Our target was a TfoX C-terminal domain-containing protein, with this sequence: MSPTNPTTSDPVSTIRNLGPASDAGYARAGITSATQLRDLGPDAAYAMLMAAGTQPHFIGYYALVMGLQGRPWNDCKGDEKKALRVRFDAIKTRAARDETAAPAGIERFLDQIGVGTKR

Our starting design was a minibinder of 70 residues: SKMKKLEEVVSRKLDKFWGGSISDENREQFLRFLRENGVEKLLELFKKLEEGDEEDFEEIERELRKVENQ

In silico complex, binder last:
Amino acid sequence: MSPTNPTTSDPVSTIRNLGPASDAGYARAGITSATQLRDLGPDAAYAMLMAAGTQPHFIGYYALVMGLQGRPWNDCKGDEKKALRVRFDAIKTRAARDETAAPAGIERFLDQIGVGTKR
Amino acid sequence: SKMKKLEEVVSRKLDKFWGGSISDENREQFLRFLRENGVEKLLELFKKLEEGDEEDFEEIERELRKVENQ
């Protein structure tokens, strides 16, 4: 058994709902393997996509969440979809605040000294 | 053809909605829906799926109507 390094040995496009061209988009955000993406979880990964310039779309977010669970994107409905909407909106709100404050590297520094906001 | 142009517009917007690239399986689901139901029903579907992102629907709607009106 070999632990995977975040490289191209296990592309993100092996995750359900994601196509082969997603590999380049996720690589732009610093996510180069499905193992890395699973370790980050959908909320951290989606925030990294947004920081790298991806426009936020709710369907793209919940398709990622479902894909990491091995589920088709259209399983997302009802109370589950409402809960994901709350999570998606929180990610968007935090990213919007960070965009007006500083580039991504400086954003982490500012959070460390308490300049960032909750949620 | 006009339908092929509509498929290209939809395909590009689906890639943007997925934040990268939609899978071939999921892309074909939407393109088949477009072919069988027409652009109006596809726009209604997108609205339900995106809930609250009206500006994105307005953009794809404008692009599809341009192709449809050619």

The site combined helices and loops. On the target, a loop from R16 to G19 ran into a helix carrying P20, A21 and S22. Another helical stretch presented F58, I59, G60, Y62 and A63, with T54, H57 and W73 in loops, and the positively charged K81 and R85 completed the site. Every structure and binding effect described here was computed, and none was measured. In each round, mutations were made on the best design so far, which we will call the baseline.

## Round 1: Position 18

The prediction was that if W to Q at position 18 was introduced into the binder, binding would weaken. In the binder's first helix, W18 had rested against target I59, A63 and W73 while hydrogen bonding to the backbone of target N17. With glutamine, the binder could not be placed reliably. Glutamine can donate a hydrogen bond, but it probably could not replace the broad nonpolar face of the ring. W18 stayed.

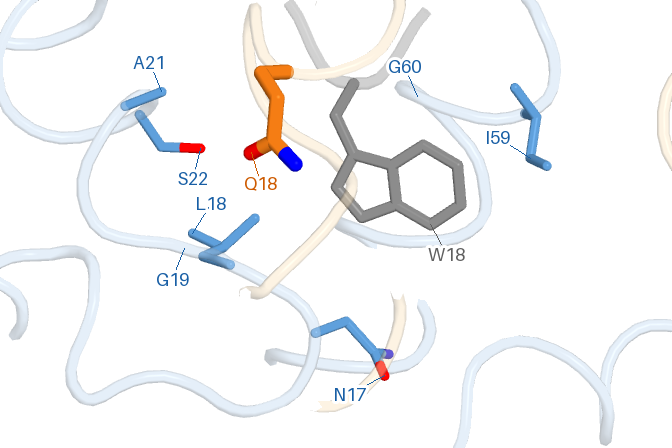
W to Q at position 18 is shown near target N17, I59 and G60, with the old side chain gray, the new one orange and target residues blue. The close-ups each come from a single predicted structure, whose polar contacts are dashed; only those that persist from model to model count as bonds in the text.

## Round 2: Position 29

Q to E at position 29 appeared, in the model, to leave the binder about as potent as the baseline. In the second helix, binder Q29 had formed a hydrogen bond with target W73, and glutamate, also an acceptor, kept it. A salt bridge appeared between binder E51 and target K81 without evident benefit, and the mutation was not kept.

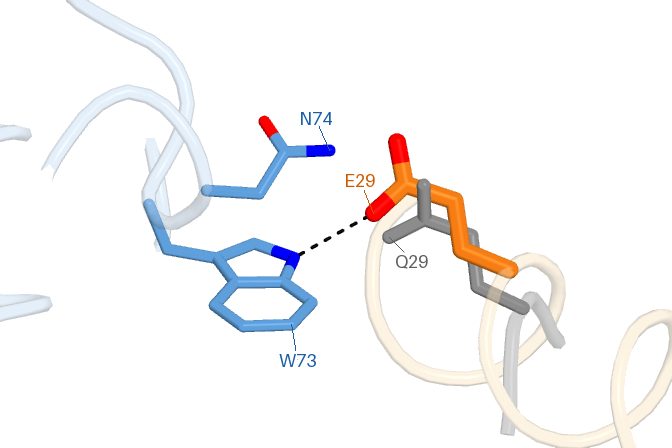
Q to E at position 29 is shown with target W73 and N74.

## Round 3: Position 23

In comparison to the baseline, the binder carrying S to Y at position 23 showed a large loss of predicted affinity. Binder S23 had sat in a loop against target N17, their backbones joined by a hydrogen bond. The variant had no dependable bound arrangement. Backbone pairing needs a close approach, so there may have been too little room for tyrosine. Serine was retained.

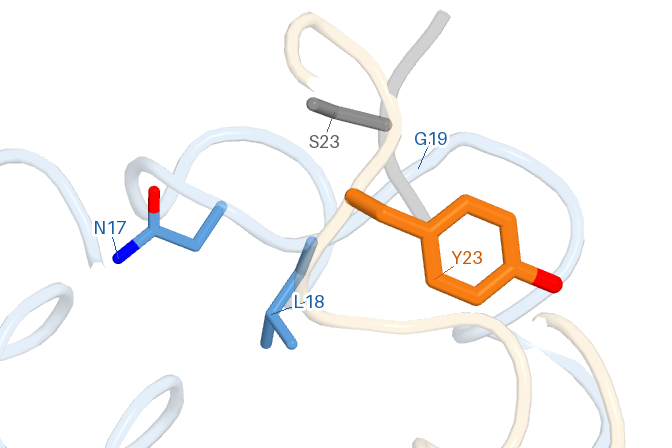
S to Y at position 23 is overlaid on the earlier design's pose, beside target N17, L18 and G19.

## Round 4: Position 50

Should the binder carry E to F at position 50, the calculation said, its affinity would rise. In the third helix, binder E50 had touched target H57 and I59 and hydrogen bonded to the backbone of target F58, while its own backbone bonded to target R85. Phenylalanine kept only the I59 contact. Binder K48 also lost its bond to target K81, and binder L49 its contacts with target I59 and Y62.

Those losses did not explain an improvement. One possibility was that a nonpolar side chain suited the surroundings of target I59 better than a charge, which is costly to withdraw from water. This became the baseline.

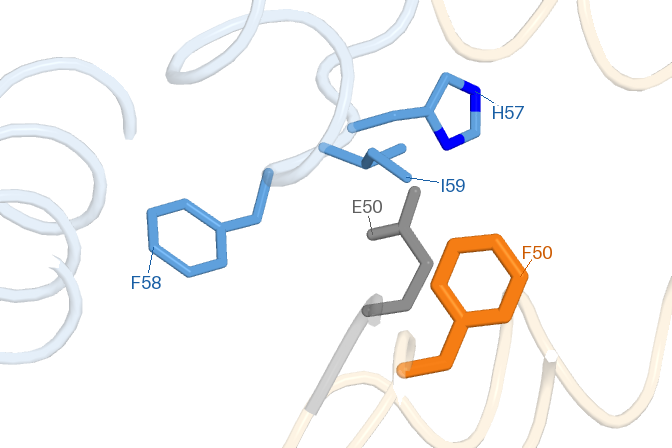
E to F at position 50 is shown with target H57, F58 and I59.

## Round 5: Position 29

Following Q to E at position 29, now alongside binder F50, the complex showed essentially unchanged predicted binding. Either side chain again hydrogen bonded to target W73, suggesting that a negative charge mattered little here. Glutamine remained.

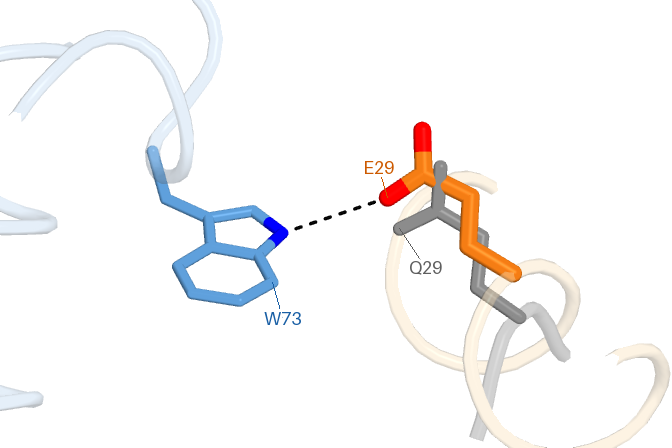
Q to E at position 29 is shown beside target W73.

## Round 6: Position 19

If G to H at position 19 was introduced, binding was expected to weaken. The binder's loop glycine had only grazed target T54. Histidine reached target Y46, T54, H57 and G60, hydrogen bonding to Y46 and, through its backbone, to target S22. Meanwhile, binder S21 stopped packing against target G19, and binder S23 lost its backbone bond to target N17. The new contacts may have come at the price of a loop shape that glycine allowed, and the mutation was dropped.

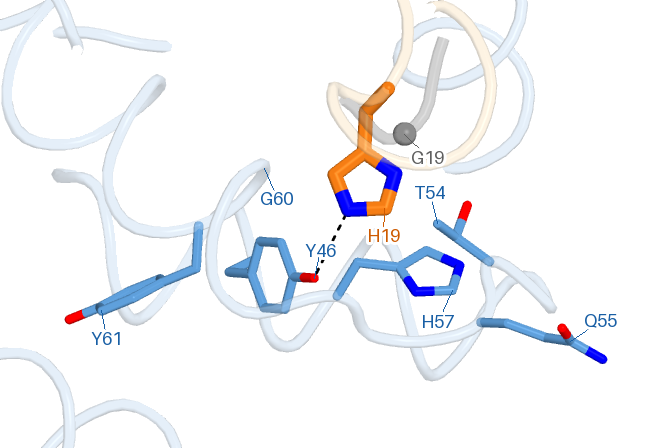
G to H at position 19 is shown among target Y46, T54, H57 and G60.

## Round 7: Position 26

N to L at position 26 appeared, by computation, to make the binder far less potent than the baseline. In the second helix, binder N26 had hydrogen bonded to target N17 and leaned on target W73. Leucine, similar in size but nonpolar, preserved only the packing. Binder W18 also lost its bond to target N17, and binder S21 loosened its hold on target G19. The amide seemed to support a wider polar network, and asparagine stayed.

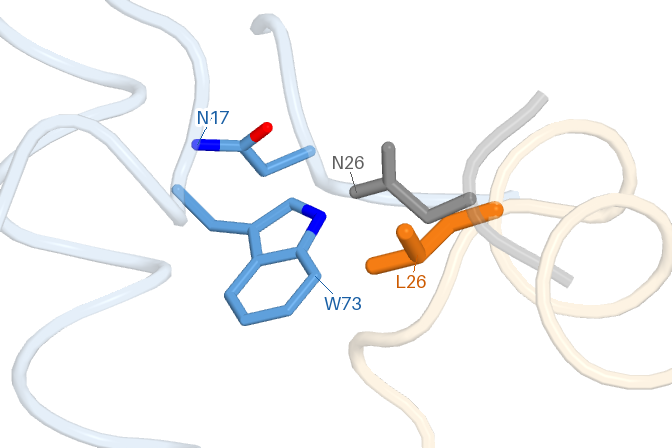
N to L at position 26 is shown with target N17 and W73.

## Round 8: Position 18

Compared with the baseline, the binder carrying W to F at position 18 showed a steep loss of computed affinity. Phenylalanine still met target I59 and A63, but it missed target W73 and had no ring NH to offer the backbone of target N17. Binder S21 and S23 lost hydrogen bonds too. An aromatic ring alone was apparently insufficient where tryptophan supplied both reach and a donor. The baseline stood.

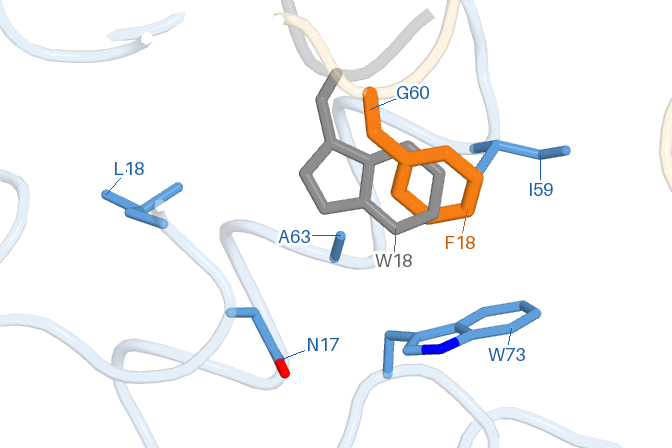
W to F at position 18 is shown with target N17, I59, A63 and W73.

## Round 9: Position 50

Should the binder carry F to M at position 50, the prediction ran, its affinity would hold roughly steady. Phenylalanine had touched target I59, whereas methionine made no lasting contact. However, binder L49 regained target I59, and binder D53 bonded to the backbone of target F58. This fitted the idea that being nonpolar mattered more here than having a ring. F50 was retained.

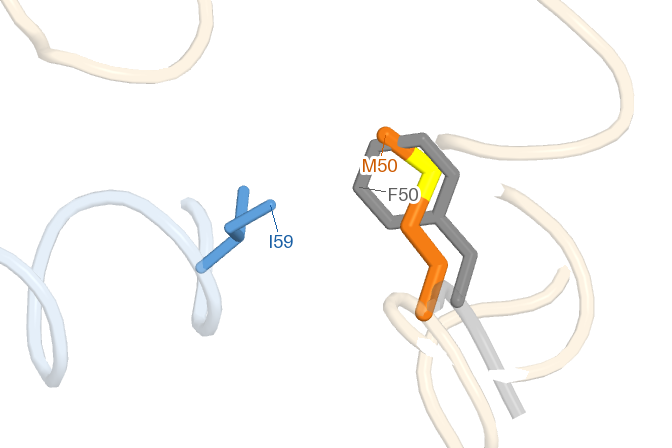
F to M at position 50 is shown beside target I59.

## Round 10: Positions 48 and 57

Following K to E at position 48 and F to Y at position 57, the complex showed improved predicted binding. Neither binder K48, in the third helix, nor binder F57, in the fourth, had held a steady target contact in the baseline. Afterwards, E48 just brushed target K81, and Y57 still made no lasting contact. Reversing the charge near a target lysine may have helped, but the mutations came together, so neither could take the credit. Both entered the baseline.

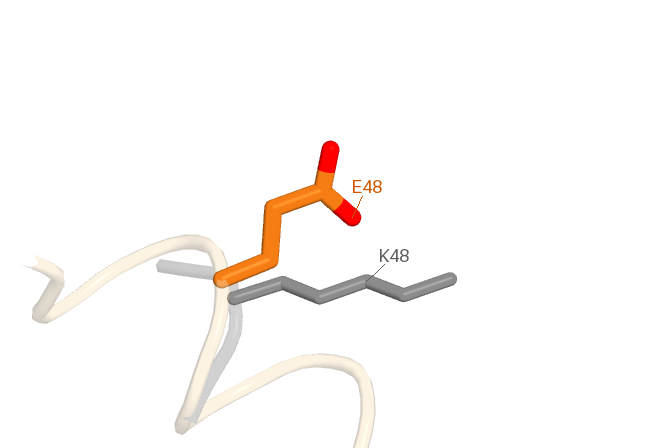
K to E at position 48 is shown, with no target residue near enough to be drawn.

## Round 11: Positions 18 and 29

If W to F at position 18 and Q to K at position 29 were introduced together, binding was predicted to weaken sharply. Binder F18 again kept target I59 and A63 while losing N17 and W73, and binder K29 gave up the hydrogen bond to target W73. Binder S21 also lost its bonds to target G19. The phenylalanine had been damaging alone, so the lysine's share was unclear. Neither was kept.

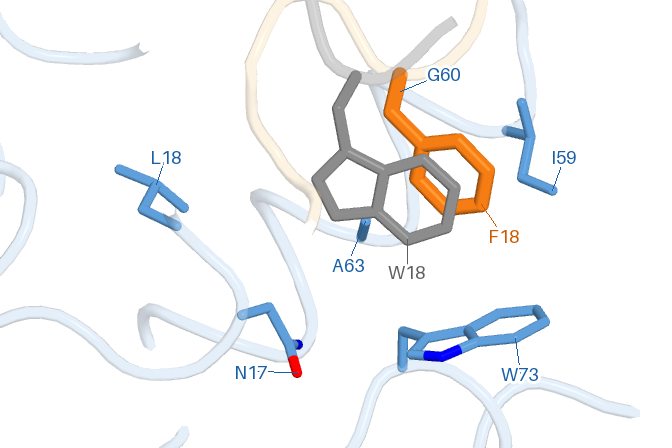
W to F at position 18 is shown among target N17, I59, A63 and W73.

## Round 12: Position 53

D to P at position 53 appeared, in the model, to render the binder much less potent than the baseline. There, the binder's loop residue D53 had formed a salt bridge with target R85, which proline hardly reached. The bridge from binder E25 to target R16 vanished as well. Proline both removes the charge and restricts the backbone, and either could have contributed. Aspartate stayed.

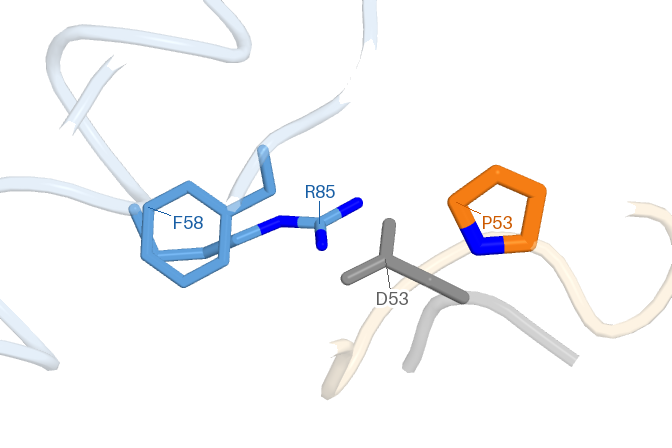
D to P at position 53 is shown with target F58 and R85.

## Round 13: Position 48

In comparison to the baseline, the binder carrying E to Y at position 48 showed a large drop in predicted affinity. Glutamate had only skimmed target K81, while the tyrosine's backbone hydrogen bonded to it. Elsewhere, binder F17 lost target I59 and binder L49 gained it. These contacts gave no clear explanation, though attraction between glutamate and the positive patch could have mattered without close contact. E48 remained.

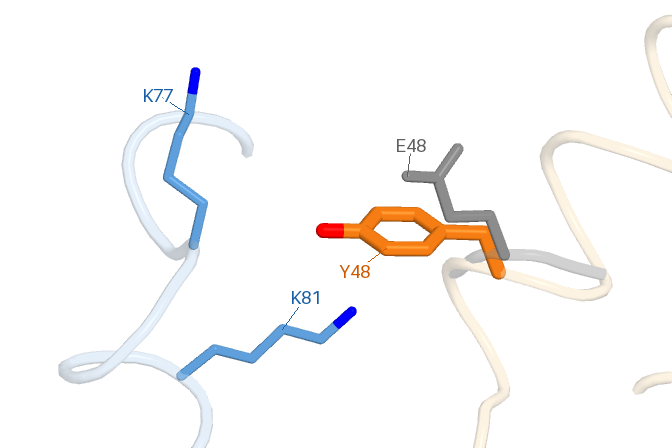
E to Y at position 48 is shown with target K77 and K81.

## Round 14: Positions 18 and 53

Should the binder carry W to I at position 18 and D to W at position 53, the calculation said, its affinity would fall steeply. No trustworthy placement emerged. The mutations removed both the ring that had bridged target N17 and the nonpolar patch, and the charge that had paired with target R85. Both positions had already been sensitive, but their effects could not be separated here. The pair was discarded.

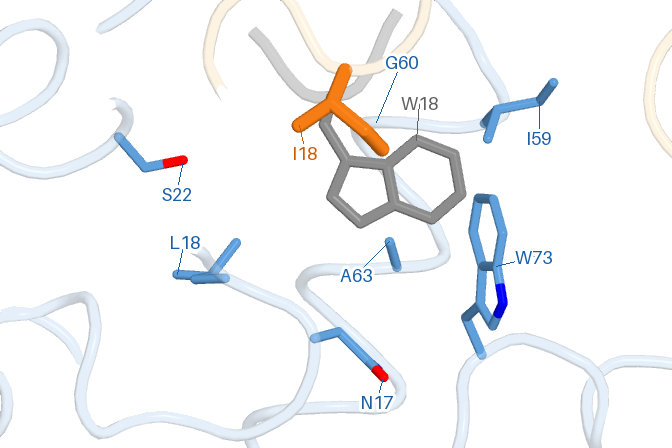
W to I at position 18 is shown with target N17, I59, A63 and W73.

## Round 15: Position 45

Following L to Y at position 45, the modelled complex showed improved binding. In the third helix, binder L45 had made no persistent target contact. Tyrosine lightly touched target W73, and binder L49 settled back against target I59. The larger ring may have filled out the edge of the interface, although such small contact changes explained the gain only in part. Y45 joined the baseline.

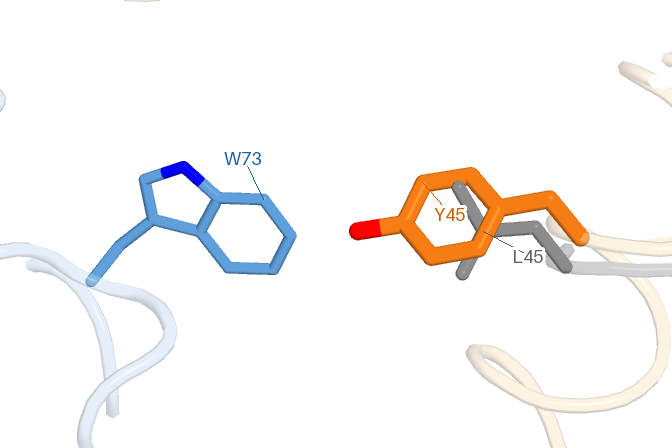
L to Y at position 45 is shown beside target W73.

## Round 16: Position 60

If I to L at position 60 was introduced, binding was expected to weaken greatly. Neither side chain, in the binder's fourth helix, held a steady contact with the target. Binder L49 lost target I59, but that contact had come and gone without tracking the outcomes. Perhaps the different branching disturbed the binder's own packing. Isoleucine stayed.

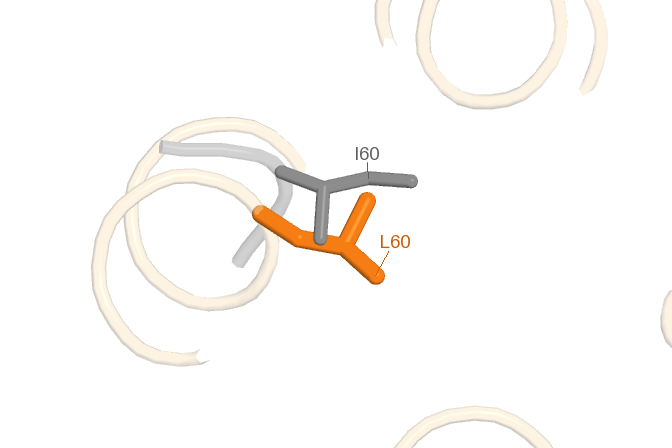
I to L at position 60 is shown, with no target residue close enough to appear.

## The resulting design

The best design was the one from round 15, and its predicted binding was far better than that of the start. It carried L to Y at position 45, K to E at position 48, E to F at position 50 and F to Y at position 57.

Its sequence was: SKMKKLEEVVSRKLDKFWGGSISDENREQFLRFLRENGVEKLLEYFKELFEGDEEDYEEIERELRKVENQ

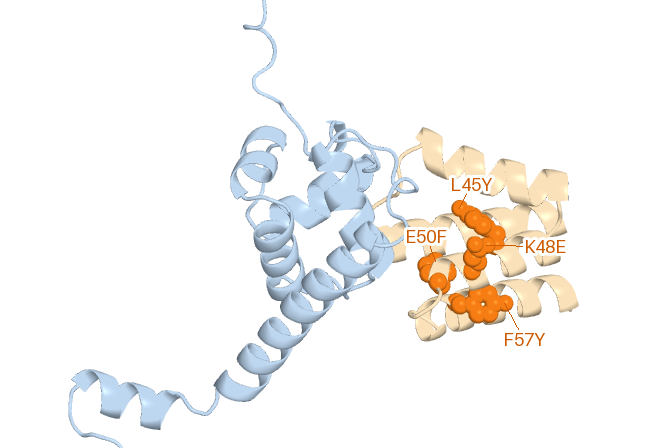
The whole final complex is shown with the target pale blue, the binder pale orange and the side chains that differ from the start as orange spheres.

So what did this target want? The predictions favored tryptophan at binder position 18, covering target I59, A63 and W73 while bonding to the backbone of N17. Around it, they favored the binder's N26 amide and its small loop residues G19 and S23, with binder S21 and S23 pairing with the target's backbone. Binder F17, F30, L49 and D56 added contacts across target H57, I59 and W73, but were never varied.

Elsewhere on the binder, the predictions preferred nonpolar phenylalanine or methionine at position 50, tyrosine at 45, and acidic side chains at 48 and 53, toward target K81 and R85. Position 29 accepted glutamine or glutamate, and Y57 was never tested alone. They argued against smaller replacements for binder W18, bulky rings at 19 or 23, leucine at 26, tyrosine at 48 and proline at 53, and against even the modest change to leucine at position 60.